A methionine sits partway along an exposed β-strand of the target, an anti-sigma factor antagonist from a Leptospiraceae bacterium. That strand, the loop before it and a nearby charged helix form the main site for a 65-residue minibinder.

Target sequence: MNQNIIPYFLDNDHGILRSNSSNVELMALVEEQESGLKIRFHGSLGLENHRELRRVLEDVLARTSRNQILVDLSRVTSISSSGFGALVDFRHRLQGSQRSLRLCNLSADCRQVLHLLNLNTIFDIC

Starting binder: MNLKEALKIFIEEIGDPKTIEKIQLVDDEYGLIFYIKKNGKLYFAYPGLDEEFKKEFKKAFKKLL

The predicted pose of the binder on its target:
């Protein structure tokens, strides 16, 4: 980084959020670790946010060349076929550049969906 | 999840502001992105893509720093 700290000012004191009027479809945190890159998602991965999910994964691909990618699903409550589809595409993209993907901390319900979709042989699970 | 829940998660993930060495905010086609340096490591946080959420998140983030 060329700067130590960049102050961001949100000068638009627009108004008070209504507690139930805005929804966050997807949150992701990406951390560079000694062993590689870790992506932690919160919420659900499905039809309502699969485009956002794909955009985050695309951005990660563009911004890092780390060889080992870990997707931490400990804060994910559900994953639909569209969510797993995005992860399959991400894995395929990583394989094209000789990078690996692990999916960690799947809930029991999410593991069941993974099995029903016959994806248990495709992903490296931890 | 609603905005209050999302802000809470973000604060919990980033941690104590005193441990943040650098922070940069970018708003582009991938949504609102924080580039955060903490404990010698780089983090990228993606709070969301919704335009109203991004606006309110930026406002709330300013108050937290």
């Amino acid at each position: 980084m060329n700067q130590n700290i960049i102050p961001y000012f949100l000068d638009n004191d627009h108004g008070i959020l209504r507690s139930n009027s805005s929804n966050v479809e997807l949150m992701a945190l990406v951390e560079e670790q000694e062993s590689g890159l870790k992506i932690r998602f919160h919420g659900s991965l499905g039809l309502e946010n699969h485009r956002e999910l794909r955009r985050v994964l695309e951005d990660v691909l563009a911004r890092t060349s780390r060889n080992q990618i870990l997707v931490d699903l400990s804060r994910v409550t559900s994953i639909s076929s569209s969510g797993f589809g995005a992860l399959v595409d991400f894995r395929h993209r990583l394989q094209g550049s000789q990078r690996s993907l692990r999916l960690c901390n799947l809930s029991a319900d999410c593991r069941q969906v993974l099995h029903l979709l016959n994806l248990n042989t495709i992903f490296d699970i931890c | 999840m609603n905005l209050k829940e999302a802000l809470k998660i973000f604060i919990e993930e980033i941690g104590d502001p005193k441990t943040i060495e650098k922070i940069q905010l970018v708003d582009d086609e991938y949504g609102l992105i924080f580039y955060i340096k903490k404990n010698g490591k780089l983090y990228f946080a993606y709070p969301g893509l919704d335009e109203e959420f991004k606006k309110e998140f930026k406002k709330a983030f300013k108050k937290l720093l």

All structures and binding outcomes here are computed predictions, not measurements. Each variant is compared with the baseline, the best design so far, beginning with the starting binder.

## L49→M

Is binding lost with L49→M?

Prediction: No, it's preserved. In the loop after the binder's third strand, L49 rests against target E52. The longer methionine also reaches target R55, and the binder shifts, bringing its K4 against target L10. These additions bring no clear benefit, so leucine stays.

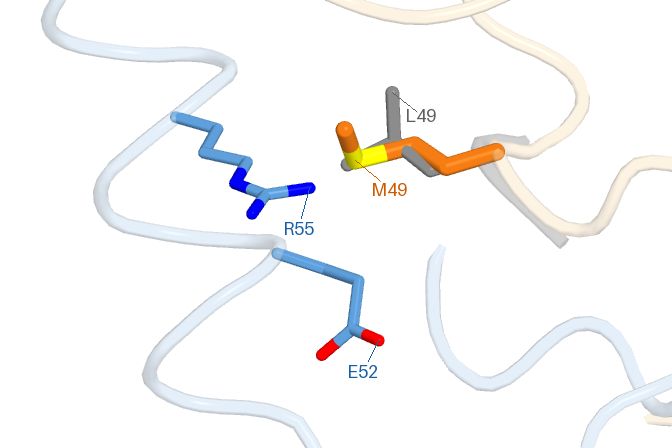
L49→M by target E52 and R55, with the old binder overlaid on the new pose, the old side chain gray, the new one orange and target residues blue. Only one of the repeated predictions is pictured each time, with dashes for its possible hydrogen bonds; only those that persist from model to model count as bonds in the text.

## Y43→R

Should I prioritize Y43→R when choosing which binders to make?

Prediction: No, deprioritize it; binding falls. Y43, on the binder's third strand, lies against target E31 and hydrogen-bonds to it. Arginine could in principle pair with that glutamate, yet the variant cannot be placed reliably on the target. Opposite charge apparently does not make up for the ring.

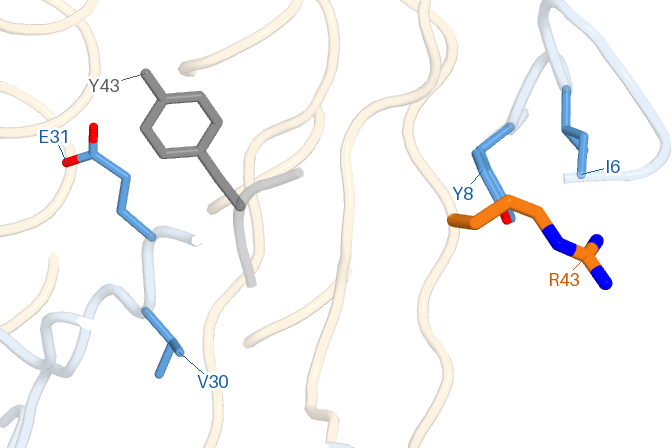
Y43→R overlaid on the earlier pose, near target I6, Y8, V30 and E31.

## E13→Q + Y43→K

Does E13→Q + Y43→K confer improved recognition of the target?

Prediction: No, recognition worsens. E13, in the binder's first helix, forms salt bridges with target R40 and R75 and a hydrogen bond with target H42. Glutamine removes its charge, while lysine removes the ring beside target E31. The resulting complex is uncertain, and either substitution could be responsible.

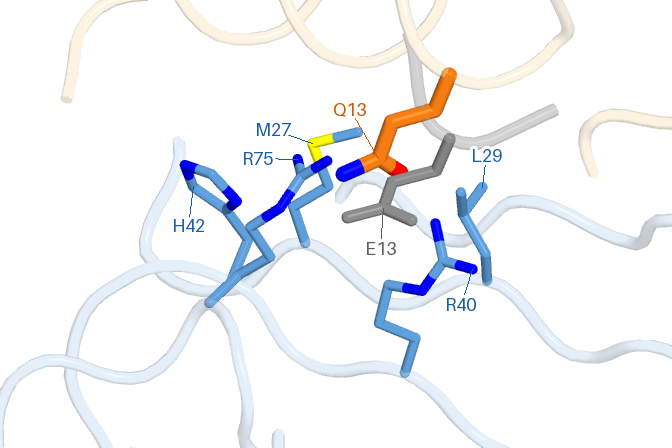
E13→Q among target M27, L29, R40, H42 and R75.

## K58→P

Does the K58→P variant bind the target less well than the baseline?

Prediction: Yes, less well. Binder K58 has no lasting contact with the target, and with proline no dependable pose emerges. The position lies in the second helix, where proline, lacking a backbone amide hydrogen, probably disturbs the fold.

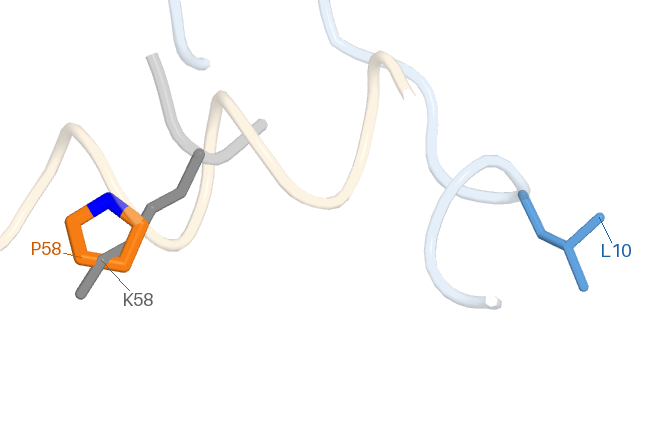
K58→P, shown with target L10.

## F44→R

Is it true, as my colleague thinks, that F44→R binds more poorly than the baseline?

Prediction: No, it binds more strongly. On the binder's third strand, both residues touch target V30 and pair with its backbone. Arginine adds a salt bridge to target D59, which may outweigh repulsion from nearby target R63. The binder also shifts, gaining contacts through its first helix and losing the hydrogen bond from its Y43 to target E31, so the bridge may be only part of the explanation. This variant becomes the baseline.

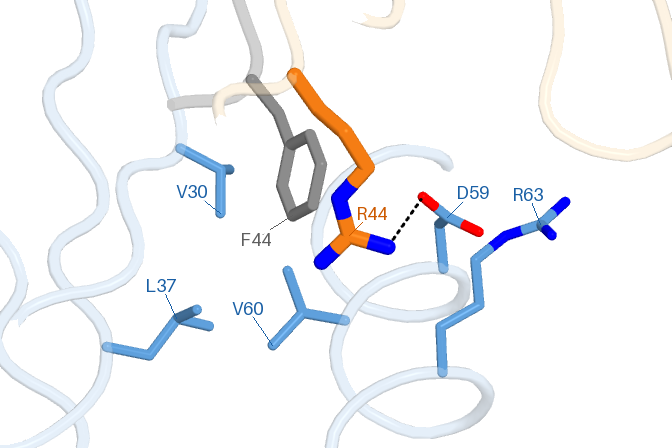
F44→R among target V30, L37, D59, V60 and R63.

## L42→H + G48→F

Is binding lost with L42→H + G48→F?

Prediction: No, it's about the same. The substitutions lie toward opposite ends of the binder's third strand. Histidine keeps the backbone bond to target E32 and adds packing there. Phenylalanine reaches target L26, E52, R55 and V56, but of glycine's backbone bonds to E25 and L26, it keeps only the latter. Binder E13 also loses its bridge to target R75. Gains and losses may cancel, and neither substitution is adopted here.

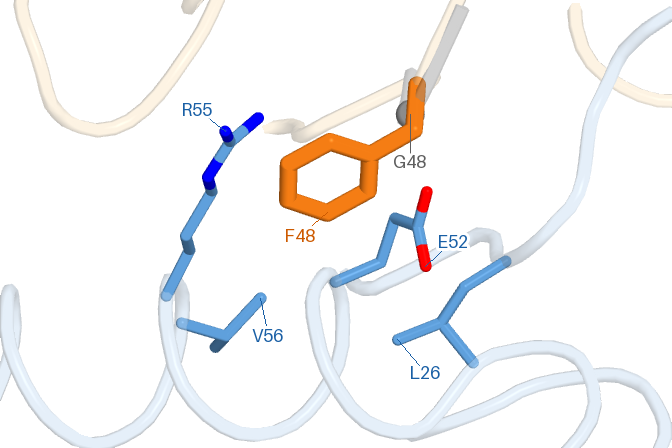
G48→F beside target L26, E52, R55 and V56.

## Y30→L

Should I prioritize Y30→L?

Prediction: No, deprioritize it; binding drops. From a binder loop, Y30 leans on E58 and D59 of the target helix. Leucine retains only the D59 contact, suggesting that it covers too little of this surface. Binder F57 newly meets target I5, but tyrosine stays.

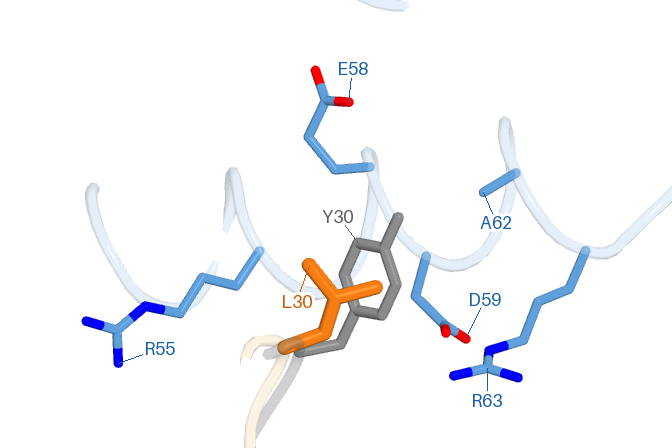
Y30→L facing target R55, E58, D59, A62 and R63.

## D28→A

Does D28→A improve recognition of the target?

Prediction: No, recognition worsens. D28, in the same binder loop, forms a salt bridge with target R63. Alanine cannot do so, and the variant's placement becomes unreliable. The negative charge probably helps hold this loop against the arginine-rich target helix.

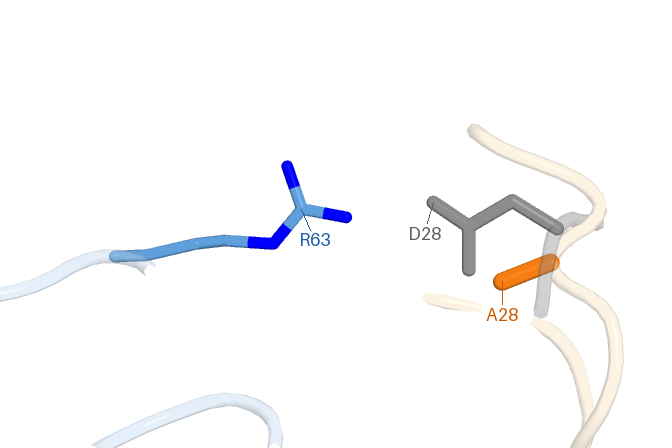
D28→A overlaid on the earlier pose, beside target R63.

## P47→I

Does the P47→I variant bind less well than the baseline?

Prediction: No, it binds far better. P47, in the binder's third strand, only grazes target V24, L26 and M27, whereas isoleucine settles against V24 and M27. A β-branched hydrophobic residue favors strand geometry and suits this nonpolar patch, and both properties may contribute. Elsewhere, binder I9 meets target M27 and binder D28 bridges to target R55, while some other first-helix contacts disappear. I47 joins R44 in the baseline.

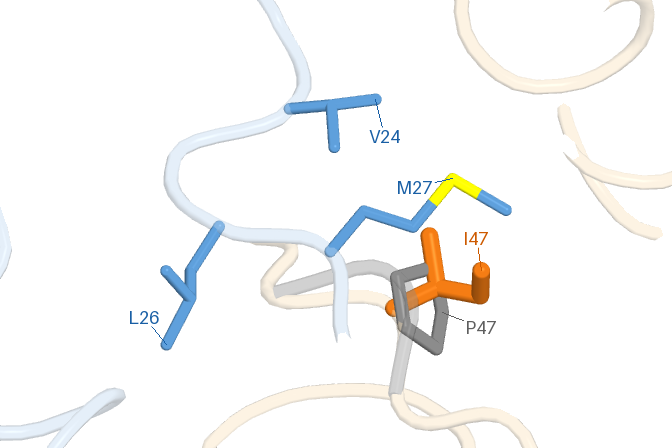
P47→I beside target V24, L26 and M27.

## M1→N

My colleague thinks M1→N binds more poorly than the baseline. Is that so?

Prediction: Yes, and by a wide margin. Binder M1 makes hydrogen bonds involving the backbone with target S22, N23 and V24, and nestles against target V24, M27 and H42. Asparagine holds no lasting contact, and the binder moves. Methionine's long nonpolar side chain likely anchors the terminus so that those bonds can form.

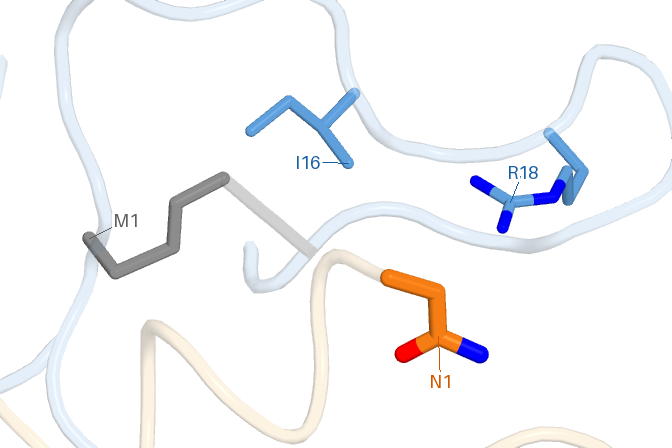
M1→N with target I16 and R18, the old binder overlaid on the new pose.

## L7→F + G48→F

Is binding lost with L7→F + G48→F?

Prediction: No, it's gained. Position 7, in the binder's first helix, has no persistent target contact before or after. Binder F48 fills space against target L26, E52, R55 and V56, this time preserving both of glycine's backbone bonds, to target E25 and L26. That packing is a plausible cause, but neither substitution is tested alone, and the earlier G48→F variant differs in both partner and baseline. Both substitutions are carried forward.

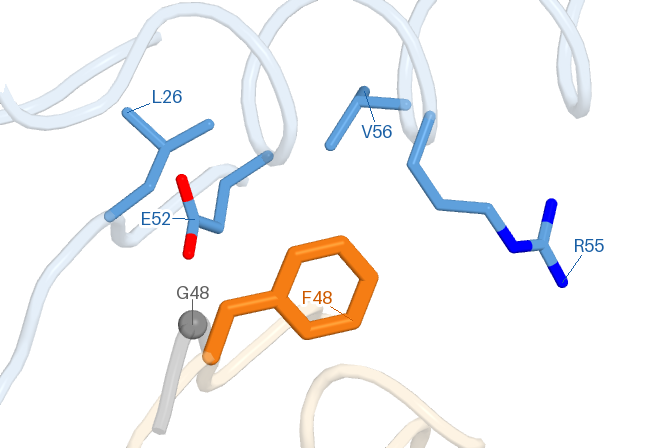
G48→F surrounded by target L26, E52, R55 and V56.

## K8→E

Should K8→E be high on my list of binders to make?

Prediction: No particular reason; binding is essentially unchanged. K8, in the binder's first helix, has no regular partner on the target, and glutamate merely brushes target I6. Charge seems to matter little at this peripheral position, and lysine stays.

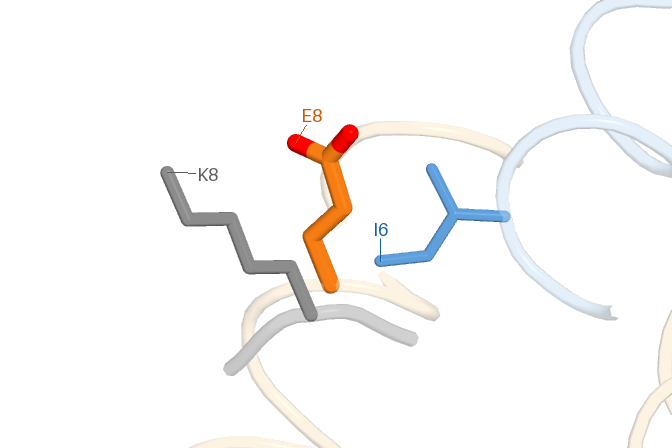
K8→E near target I6.

## Y30→L revisited

Does Y30→L confer improved recognition on the current baseline?

Prediction: No, recognition worsens sharply. Binder Y30 now lies across target R51, E52 and R55, whose long side chains offer a surface for a flat ring. Leucine engages none of them consistently. The binder shifts, and its M1, L3 and A6 lose contacts with target H42, N23 and V24, respectively. The tyrosine may therefore help orient the whole binder.

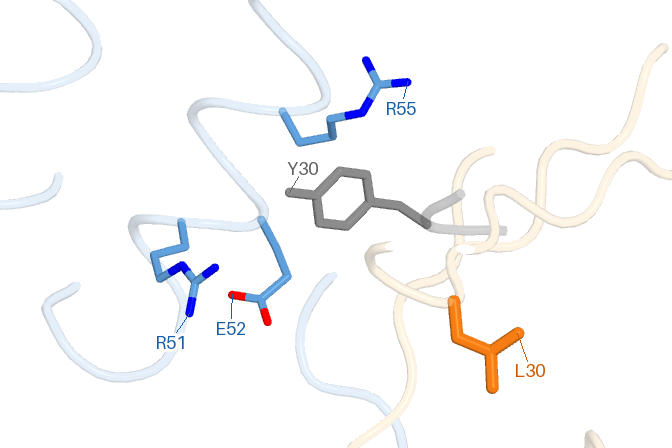
Y30→L facing target R51, E52 and R55.

## N2→T

Does the N2→T variant bind less well than the baseline?

Prediction: No, about as well. Near the binder's amino terminus, N2 skims the target loop between S19 and V24. Threonine sits more closely against target N20 and S21, and binder E56 meets target L17. These contacts appear to add little, so the baseline stands.

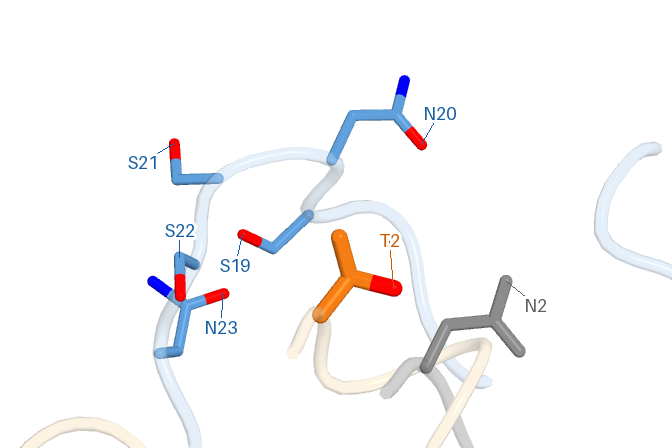
N2→T along the target loop from S19 to N23.

## Y30→N

Is it true, as my colleague suspects, that Y30→N binds more poorly than the baseline?

Prediction: Yes, much more poorly. Where binder Y30 spans target R51, E52 and R55, asparagine hardly reaches E52. Binder I47 also parts from target M27, and binder E13 loses its hydrogen bond to target H42. A small polar residue thus fails to replace tyrosine, as does nonpolar leucine, suggesting that the ring's size and shape matter.

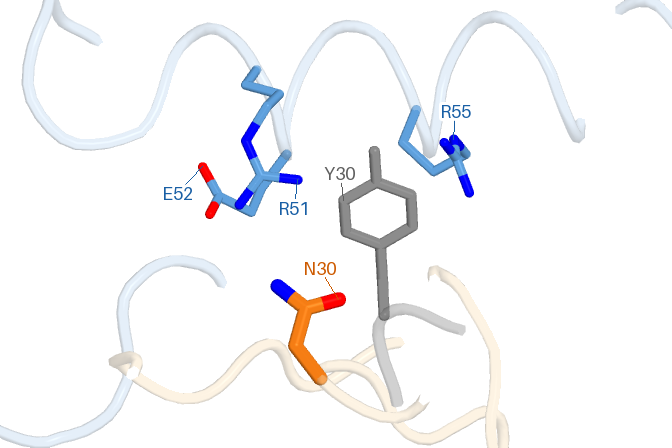
Y30→N beside target R51, E52 and R55.

## L42→Q

Is binding lost with L42→Q?

Prediction: No, it's preserved. Like histidine earlier, glutamine on the binder's third strand keeps the backbone bond to target E32 and adds packing against it. The position seems to work mainly through its backbone, and leucine is retained.

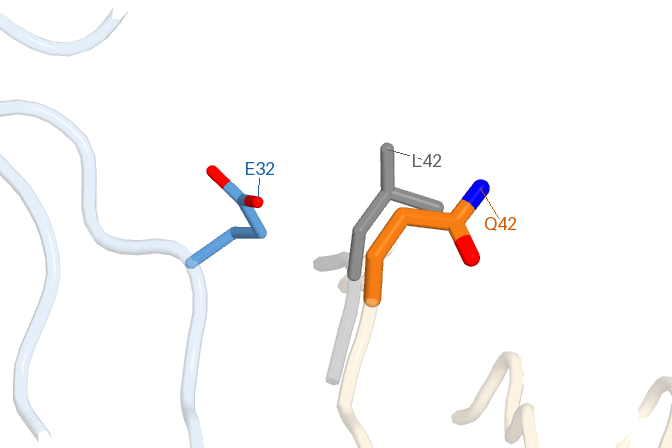
L42→Q next to target E32.

## Y30→L + Y43→I

Should I prioritize Y30→L + Y43→I?

Prediction: No, deprioritize it; binding falls steeply. Isoleucine on the binder's third strand still touches target E31, but leucine in the loop gives up target R51, E52 and R55. The salt bridge to target R55 passes from binder D28 to binder E29. Y30→L alone produces a large predicted loss on this baseline, so it could account for the result, leaving the effect of Y43→I unresolved.

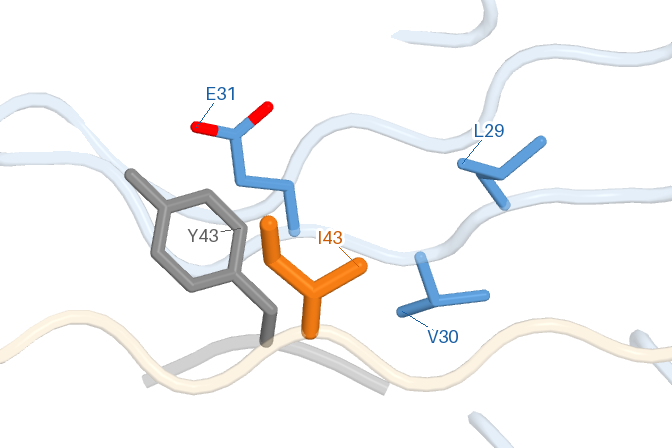
Y43→I beside target L29, V30 and E31.

## What does this target want from a binder?

The best design carries L7→F + F44→R + P47→I + G48→F and is predicted to bind far better than the starting binder, with a confidently modelled interface.

Final binder: MNLKEAFKIFIEEIGDPKTIEKIQLVDDEYGLIFYIKKNGKLYRAYIFLDEEFKKEFKKAFKKLL

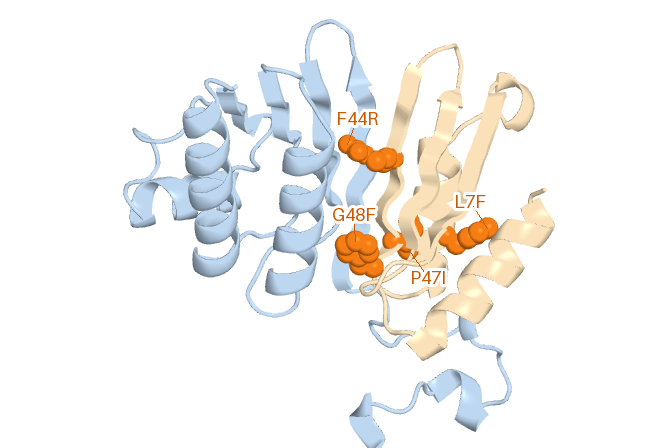
The final complex, with the target pale blue, the binder pale orange and side chains that differ from the start as orange spheres.

The predictions favor a binder strand that pairs with the target's backbone from E25 to E32, through binder positions 42, 44, 46 and 48. Along it, they prefer a branched hydrophobic residue at 47 against target M27, and arginine at 44 near an acidic partner (target D59 at first, E32 in the final design). Binder Y46, never varied, contacts both the target's strand and its helix. Phenylalanine at 48 does likewise, though its predicted benefit appears only together with binder F7.

Around that strand, the predictions favor keeping binder M1 on the patch formed by target V24, M27 and H42, tyrosine at 30 across the target helix, and an acidic residue at 28 near that helix's arginines. Binder E13, paired with target R40, also looks worth keeping, although it is never changed alone.

The substitutions tried at binder positions 2, 8, 42 and 49 make little predicted difference, even when they add contacts. The predictions argue against smaller replacements for binder Y30, asparagine at 1, alanine at 28, arginine at 43 and proline at 58 in the second helix.